Q: What surface does the binder cover on this archaeal ATP-cone domain-containing protein?
The target sequence is: MATNVVKKSGEKEPFEHKKIVDSILTTGAPPDVAAQIADEVEEAVEEEVSTEQIRNMVLQKLGNIKQEWVDSWKEYEKTKGEE
The starting antibody Fv is: VH: DVQLQESGPSLVKPSQTLSLTCSVTGDSVSSGVWSWIRKFPGNRLEYMGYVINGGNTYYNPSLKSRISITRDTSKNQYYLDLNSVTTEDTATYYCANSGLEYWGQGTLVTVSA VL: DIVLTQSPATLSVTPGNSVSLSCRASQSILKFLHWYQQKSHESPRLLIKAASTLLSGIPSRFSGSGSGTDFTLSINSVETEDFGMYFCQQGVEMPLTFGGGTKLEIK

A model of the two together, with the target as the first chain:
């Protein structure tokens, strides 16, 4: 079972649940929320998924719980640029 | 199977730094969430904080600037330092993984003159 | 911080009878409520996550229910090995917080 993430560069890498968890934690969301969302994203994705698709799924799920985590994520993106 | 084991001194004097080690097997401390929790006499549990990938941390505001959680990925260990302890810091200290599913056995630390 | 209030503080029961333990949150925690058992001289053992999901290896006599602010841990036909402390924990907001515990003891 190998889901690959396609980055903006076109480069592929394995889907990693831990990376999603780590990214969500930067918003101030607690570990349980981060783990739950990462589990739901992992179950929803196909064999190949873009980073943009993952981002959109994560933001939708965060917003269903607390909008301020979505706002925090978007603020982080502004300071880091387009990765 | 993830296993965690606390180690460190069982007796610390007031005003000193309490330093504990959590040794992890079955998973890597280089990723995921690695937590410290303590249980006071009287069965009160307090979440202390965590360290995650990249070395980023969360600390319970109740501990203010007294707490530091660090890791050593080459040894697969992470650490608790609690500065300026008082008798009120006497507790059993636990390390635990993300989701708080796997806990160490706990180590009682007594702060006493 | 989110306060979790557990009741009763102590629950005395004869083995074979069923019990329910209550955990009430000071604000909605959705389903992010977890239950732990801690026996004397042991570390906490996660029994139920997300209000109602029984962890692998936990006897089916344990079950959990609730959402929002009111949660219940139920034990059907208590066995002697079930005596000990039970804690709830919320996972929706930092810092994570625990309830004060319910002691389940033999009557």
């Amino acid at each position: 079972m190998a889901t690959n993430v396609v980055k903006k560069s076109g480069e592929k890498e394995p889907f990693e649940h831990k990376k999603i968890v780590d990214s969500i934690l930067t918003t101030g969301a607690p570990p349980d929320v981060a783990a739950q969302i990462a589990d739901e994203v992992e179950e929803a994705v196909e064999e190949e998924v873009s980073t943009e698709q993952i981002r959109n799924m994560v933001l939708q799920k965060l917003g269903n719980i607390k909008q301020e985590w979505v706002d925090s994520w978007k603020e982080y993106e502004k300071t880091k640029g387009e990765e | 199977d993830v296993q965690l084991q606390e180690s460190g001194p069982s007796l610390v004097k007031p005003s000193q730094t309490l330093s504990l080690t959590c040794s992890v097997t079955g998973d890597s401390v280089s990723s995921g969430v690695w937590s410290w929790i303590r249980k006071f006499p009287g069965n009160r549990l307090e979440y202390m904080g965590y360290v995650i990938n990249g070395g980023n941390t969360y600390y319970n505001p109740s501990l203010k600037s007294r707490i530091s959680i660090t890791r050593d990925t080459s040894k697969n260990q992470y650490y608790l330092d609690l500065n300026s302890v008082t008798t009120e810091d006497t507790a059993t200290y636990y390390c635990a993984n993300s989701g708080l599913e796997y806990w160490g056995q706990g180590t009682l630390v007594t702060v006493s003159a | 911080d989110i306060v979790l209030t557990q009741s009763p503080a102590t629950l005395s029961v004869t083995p074979g009878n069923s019990v329910s333990l209550s955990c009430r949150a000071s604000q909605s925690i959705l389903k992010f409520l977890h239950w732990y058992q801690q026996k004397s001289h042991e570390s906490p053992r996660l029994l139920i996550k997300a209000a109602s999901t029984l962890l692998s290896g936990i006897p089916s006599r344990f079950s959990g229910s609730g959402s929002g602010t009111d949660f219940t841990l139920s034990i059907n036909s208590v066995e002697t090995e079930d005596f000990g402390m039970y804690f709830c924990q919320q996972g929706v907001e930092m810092p994570l917080t625990f309830g004060g515990g319910t002691k389940l003891e033999i009557k």

A: It covers a mostly helical patch where charged and nonpolar side chains mix. With each chain numbered sequentially, VH lies against the target's Lys18, Asp22, Leu25 and Pro31, while VL meets Pro30, Asp32, Val33, Gln36, Ile65 and Lys66. Structures and binding outcomes here are all predictions from modeled interfaces, with nothing measured.

Q: Can VL L30M out-bind the starting design?

A: No, it is predicted to fall short. In CDR-L1, leucine and methionine both rest on the target's Ile65. New polar contacts even appear with the target's Asp22 and Asp39, so the contacts don't explain the loss. The start remains the working design.

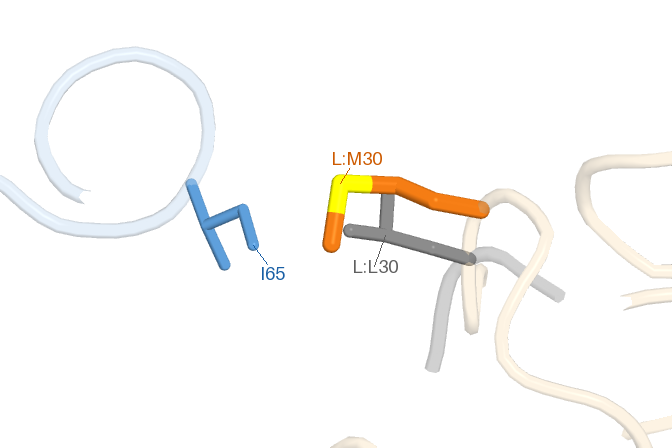
VL L30M beside the target's Ile65, with the old side chain gray, the new one orange and target residues blue. In every panel, a dashed line is a polar contact in that particular model; the text follows the consensus of the predictions, so the two can differ.

Q: Would VH Y50I bind better or worse?

A: About the same, by prediction, so Tyr50 stays. Either side chain at this CDR-H2 position leans on the target's Pro31, and VH Asn53 now fits closer against its Asp22. The proline seems content with a nonpolar neighbor, aromatic or otherwise.

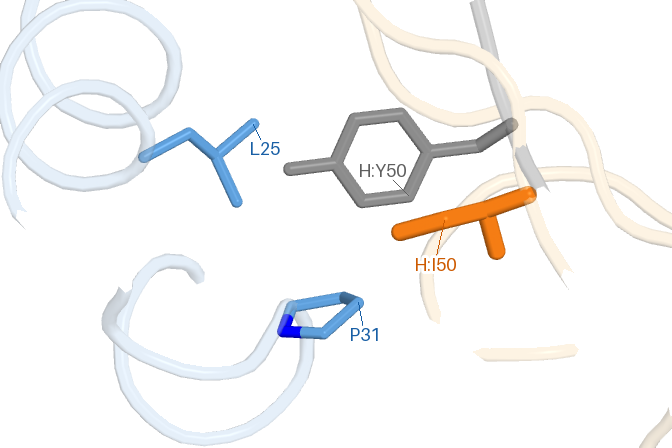
VH Y50I with the target's Leu25 and Pro31.

Q: With VL F32N, does the binder hold on any differently?

A: Yes, its modeled hold weakens. The phenylalanine in CDR-L1 spreads across the target's Asp32, Val33, Gln36 and Ile65, whereas asparagine only grazes Val33. A small polar group probably cannot replace that broad ring, even with polar contacts gained elsewhere.

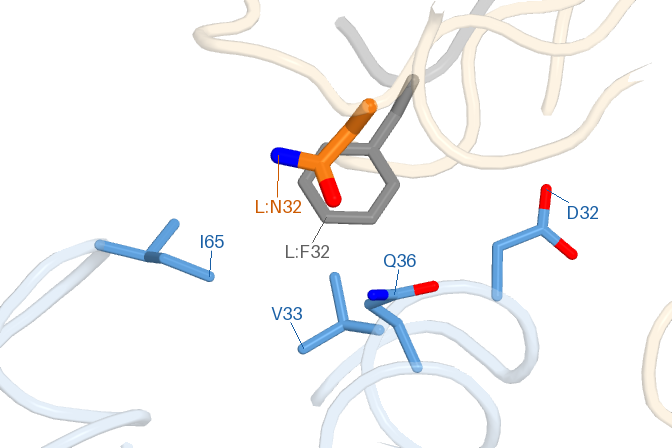
VL F32N with the target's Asp32, Val33, Gln36 and Ile65.

Q: Is VH V33W positive, negative or null for affinity?

A: Most likely negative, the prediction says. Valine in CDR-H1 touches the target's Pro31, and tryptophan extends to Leu25, Ala29 and Pro30 as well. The wider contact brings no benefit, perhaps because the large ring crowds the site.

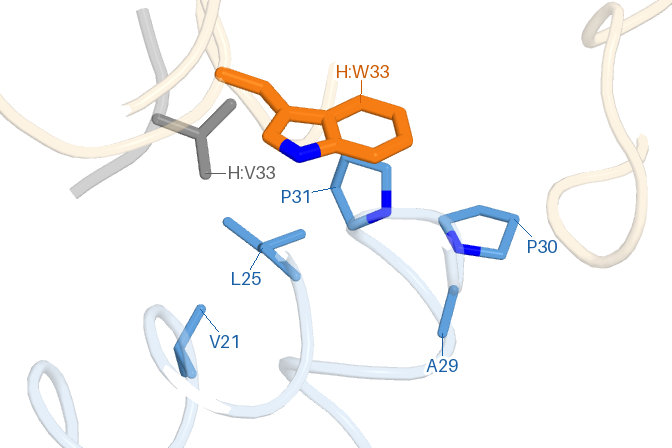
VH V33W with the target's Val21, Leu25, Ala29, Pro30 and Pro31.

Q: Can VH S31G beat the working design?

A: No, it is a predicted tie, and Ser31 stays. This CDR-H1 serine hydrogen-bonds to the target's Lys18, which glycine hardly reaches. That bond appears to be worth little, as is common where water can take its place.

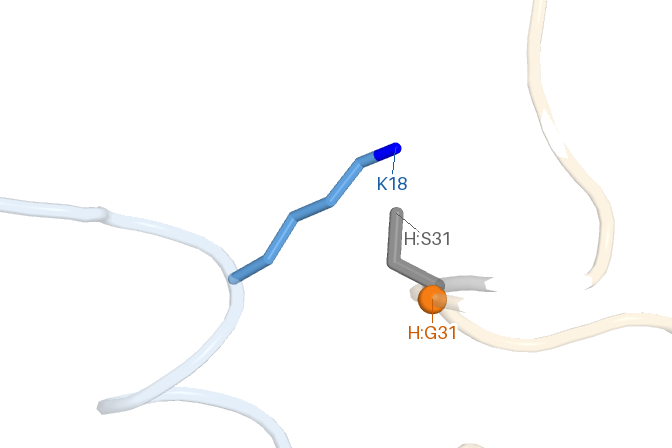
VH S31G with the target's Lys18.

Q: Would the VL H34K variant bind the target more or less strongly than the working design?

A: More strongly, in the prediction. Histidine in CDR-L1 sits against the target's Asp32 and hydrogen-bonds to it, while lysine forms a salt bridge there. Histidine is mostly uncharged at neutral pH, so a full positive charge plausibly suits the carboxylate better. The swap joins the working design.

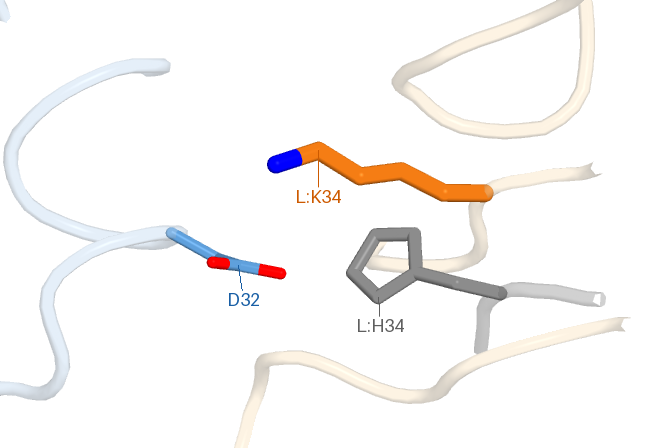
VL H34K with the target's Asp32.

Q: Does VL G91Y change the binder's grip?

A: Yes, it is expected to loosen. Glycine in CDR-L3 lies just within reach of the target's Pro30, Asp32 and Val33. Tyrosine presses on Asp32, and VL Gln89 loses its hydrogen bond to that residue. VL Lys31 also parts from the target's Glu40, and VL Phe32 from its Gln36. Despite gains at the target's Lys66 and Pro30, the ring seems to unsettle its neighbors.

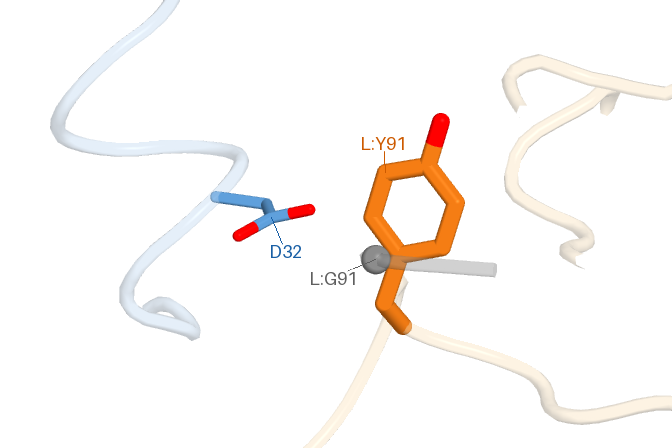
VL G91Y with the target's Asp32.

Q: How does VH S31E rate for affinity?

A: Probably negative, as modeled. Serine's hydrogen bond to the target's Lys18 goes, and glutamate lands near its Asp22. Since glycine gives up the same bond without harm, repulsion between the acids is the likelier cause.

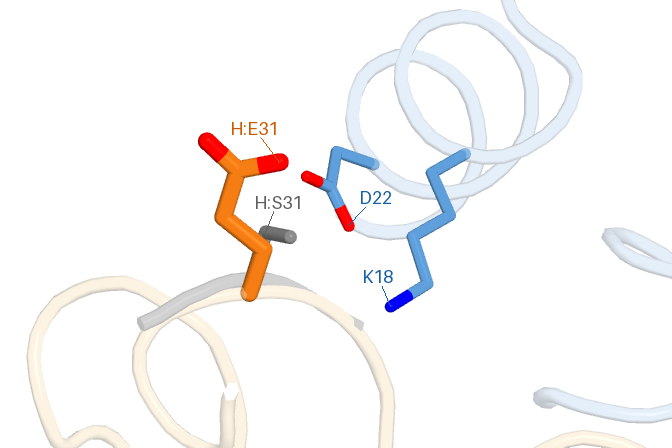
VH S31E with the target's Lys18 and Asp22.

Q: Can VL G91F outdo the working design?

A: No, it is predicted to fall far short. Like tyrosine, phenylalanine pushes against the target's Asp32 where glycine leaves room, and the same contacts from VL Lys31, Phe32 and Gln89 disappear. New polar contacts elsewhere don't make up for it. Both rings do poorly, which points to bulk as the problem.

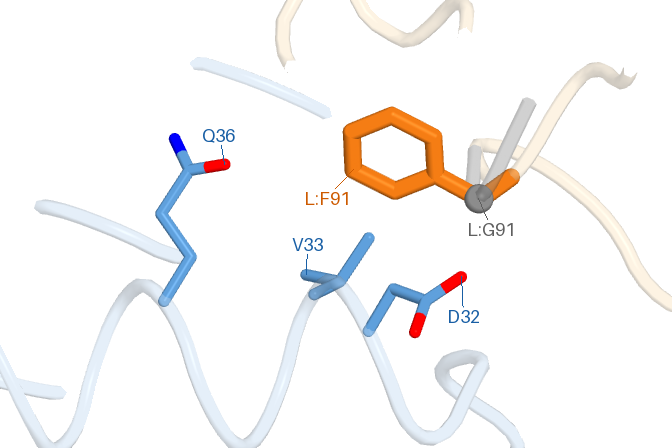
VL G91F with the target's Asp32, Val33 and Gln36.

Q: Would VH S98T bind more tightly or less?

A: More tightly, by prediction. Serine in CDR-H3 skims the target's Val21, and threonine skims Ala35 too. The added methyl group may fill a little space between nonpolar residues, though such light contacts explain little. This swap is carried forward.

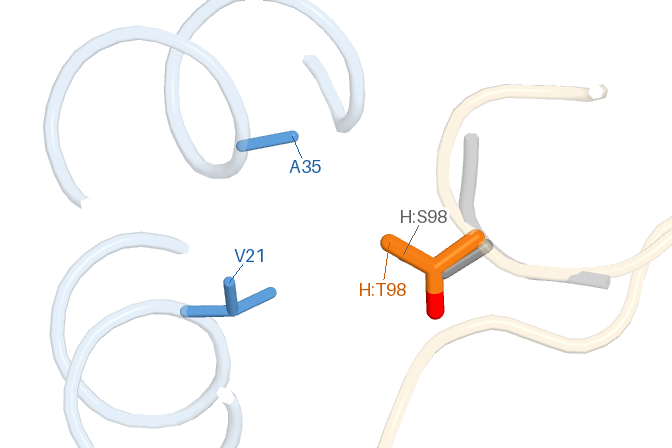
VH S98T with the target's Val21 and Ala35.

Q: If VL F32P goes in, is the hold any different?

A: Yes, the modeled hold is much weaker. Proline only brushes the target's Val33 and Gln36, losing the ring's contact with Asp32 and Ile65, and gains at Lys18, Val21 and Asp32 from other binder residues don't rescue it. As with asparagine, the missing ring is the likely cause, and proline may also strain the loop.

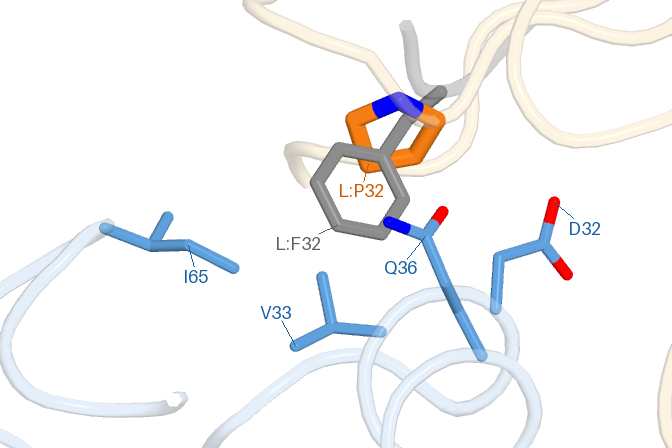
VL F32P with the target's Asp32, Val33, Gln36 and Ile65.

Q: Is VH Y50F a plus, a minus or neither for affinity?

A: Most likely neither, as computed, so tyrosine remains. Phenylalanine covers the target's Pro31 just as tyrosine does. Together with the isoleucine result, this suggests the hydroxyl is dispensable.

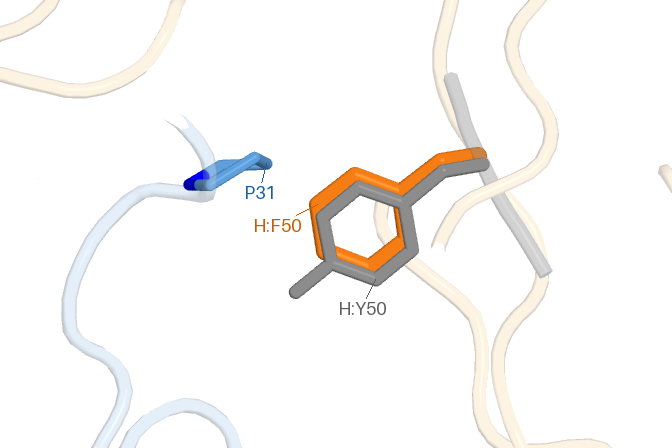
VH Y50F with the target's Pro31.

Q: Can VL G91R out-bind the working design?

A: No, it is predicted to bind far worse. Glycine sits close to the target's Pro30, Asp32 and Val33, but with arginine the complex cannot be modeled reliably, so there are no new contacts to interpret. A positive charge near Asp32 might look attractive, yet the result fits the idea that large side chains lack room here.

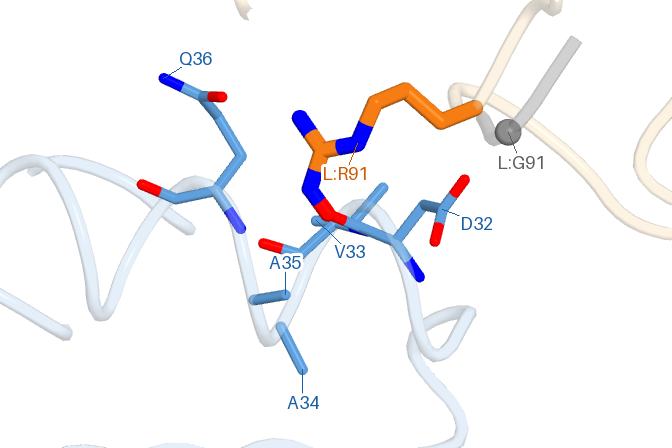
VL G91R with the target's Asp32, Val33, Ala34, Ala35 and Gln36.

Q: Would VL L30I bind better or worse?

A: Neither, by prediction, and Leu30 is kept. Isoleucine preserves leucine's contact with the target's Ile65. Given the methionine result, a compact, branched side chain may suit this spot better than a long, flexible one.

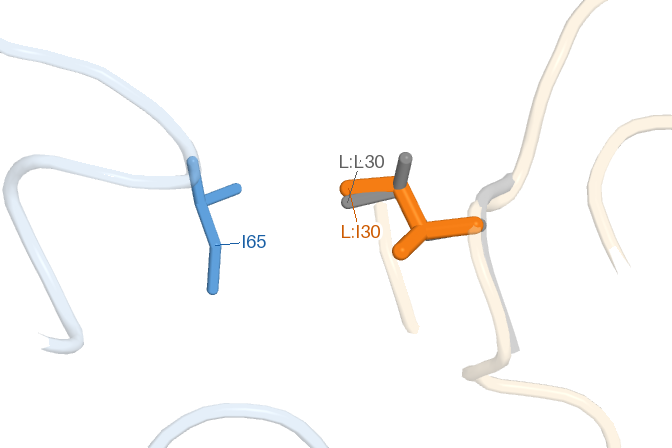
VL L30I with the target's Ile65.

Q: Does VH V33A alter how the binder holds on?

A: Yes, it is expected to hold on better. In the working design valine touches the target's Leu25 and Pro31. Alanine keeps both, and VH Thr98 now settles against Pro31 as well. Trimming the side chain may let the surfaces close up, which agrees with the loss from tryptophan. The working design takes this swap.

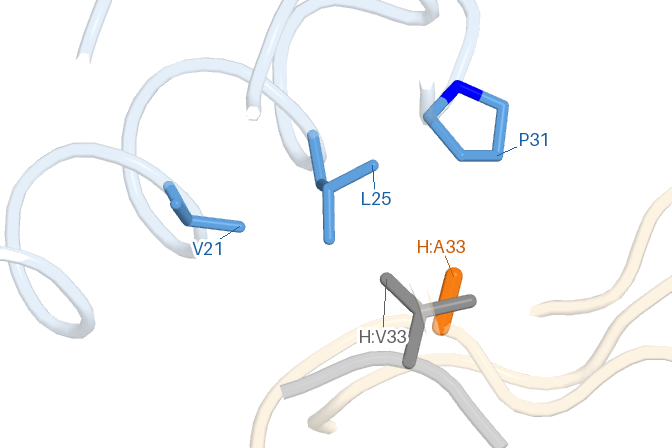
VH V33A with the target's Val21, Leu25 and Pro31.

Q: How would you rate VH N56R for affinity?

A: Null, most likely, in the prediction. Asparagine in CDR-H2 has no lasting contact with the target, while arginine reaches its Thr26. That touch may be too slight to repay restraining a long side chain, and Asn56 stays.

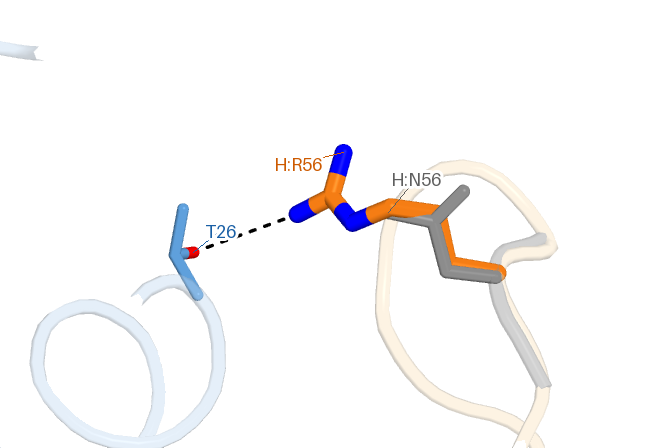
VH N56R with the target's Thr26.

Q: Which design comes out best over all these steps?

A: The one carrying VL H34K and VH V33A+S98T. It is predicted to bind far better than the start, with a confidently modeled interface.
Its sequence is: VH: DVQLQESGPSLVKPSQTLSLTCSVTGDSVSSGAWSWIRKFPGNRLEYMGYVINGGNTYYNPSLKSRISITRDTSKNQYYLDLNSVTTEDTATYYCANTGLEYWGQGTLVTVSA VL: DIVLTQSPATLSVTPGNSVSLSCRASQSILKFLKWYQQKSHESPRLLIKAASTLLSGIPSRFSGSGSGTDFTLSINSVETEDFGMYFCQQGVEMPLTFGGGTKLEIK

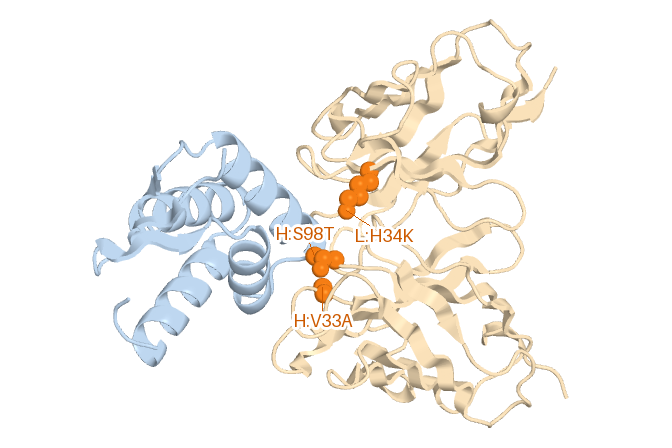
The whole final complex, with the target pale blue, the binder pale orange and the side chains that differ from the start as orange spheres.

Q: What does this target want from a binder?

A: The predictions favor a positive charge at VL 34 for the target's Asp32, supported by a hydrogen bond from VL Gln89. They also favor a broad ring at VL 32 over Val33, Gln36 and Ile65, with leucine or isoleucine beside it at VL 30.

Around the target's Leu25 and Pro31, they favor a close fit: small alanine at VH 33, threonine at VH 98 and a sizable nonpolar side chain at VH 50. VH Ile52 on Leu25 and VL Met94 on Pro30 and Pro31 complete that patch, while salt bridges join VH Asp27 to Lys18 and VL Lys49 to Asp39, though no step varies these binder residues.

The predictions argue against large side chains in place of VL Gly91, tryptophan at VH 33, losing the ring at VL 32, methionine at VL 30, and an acid at VH 31 next to the target's Asp22.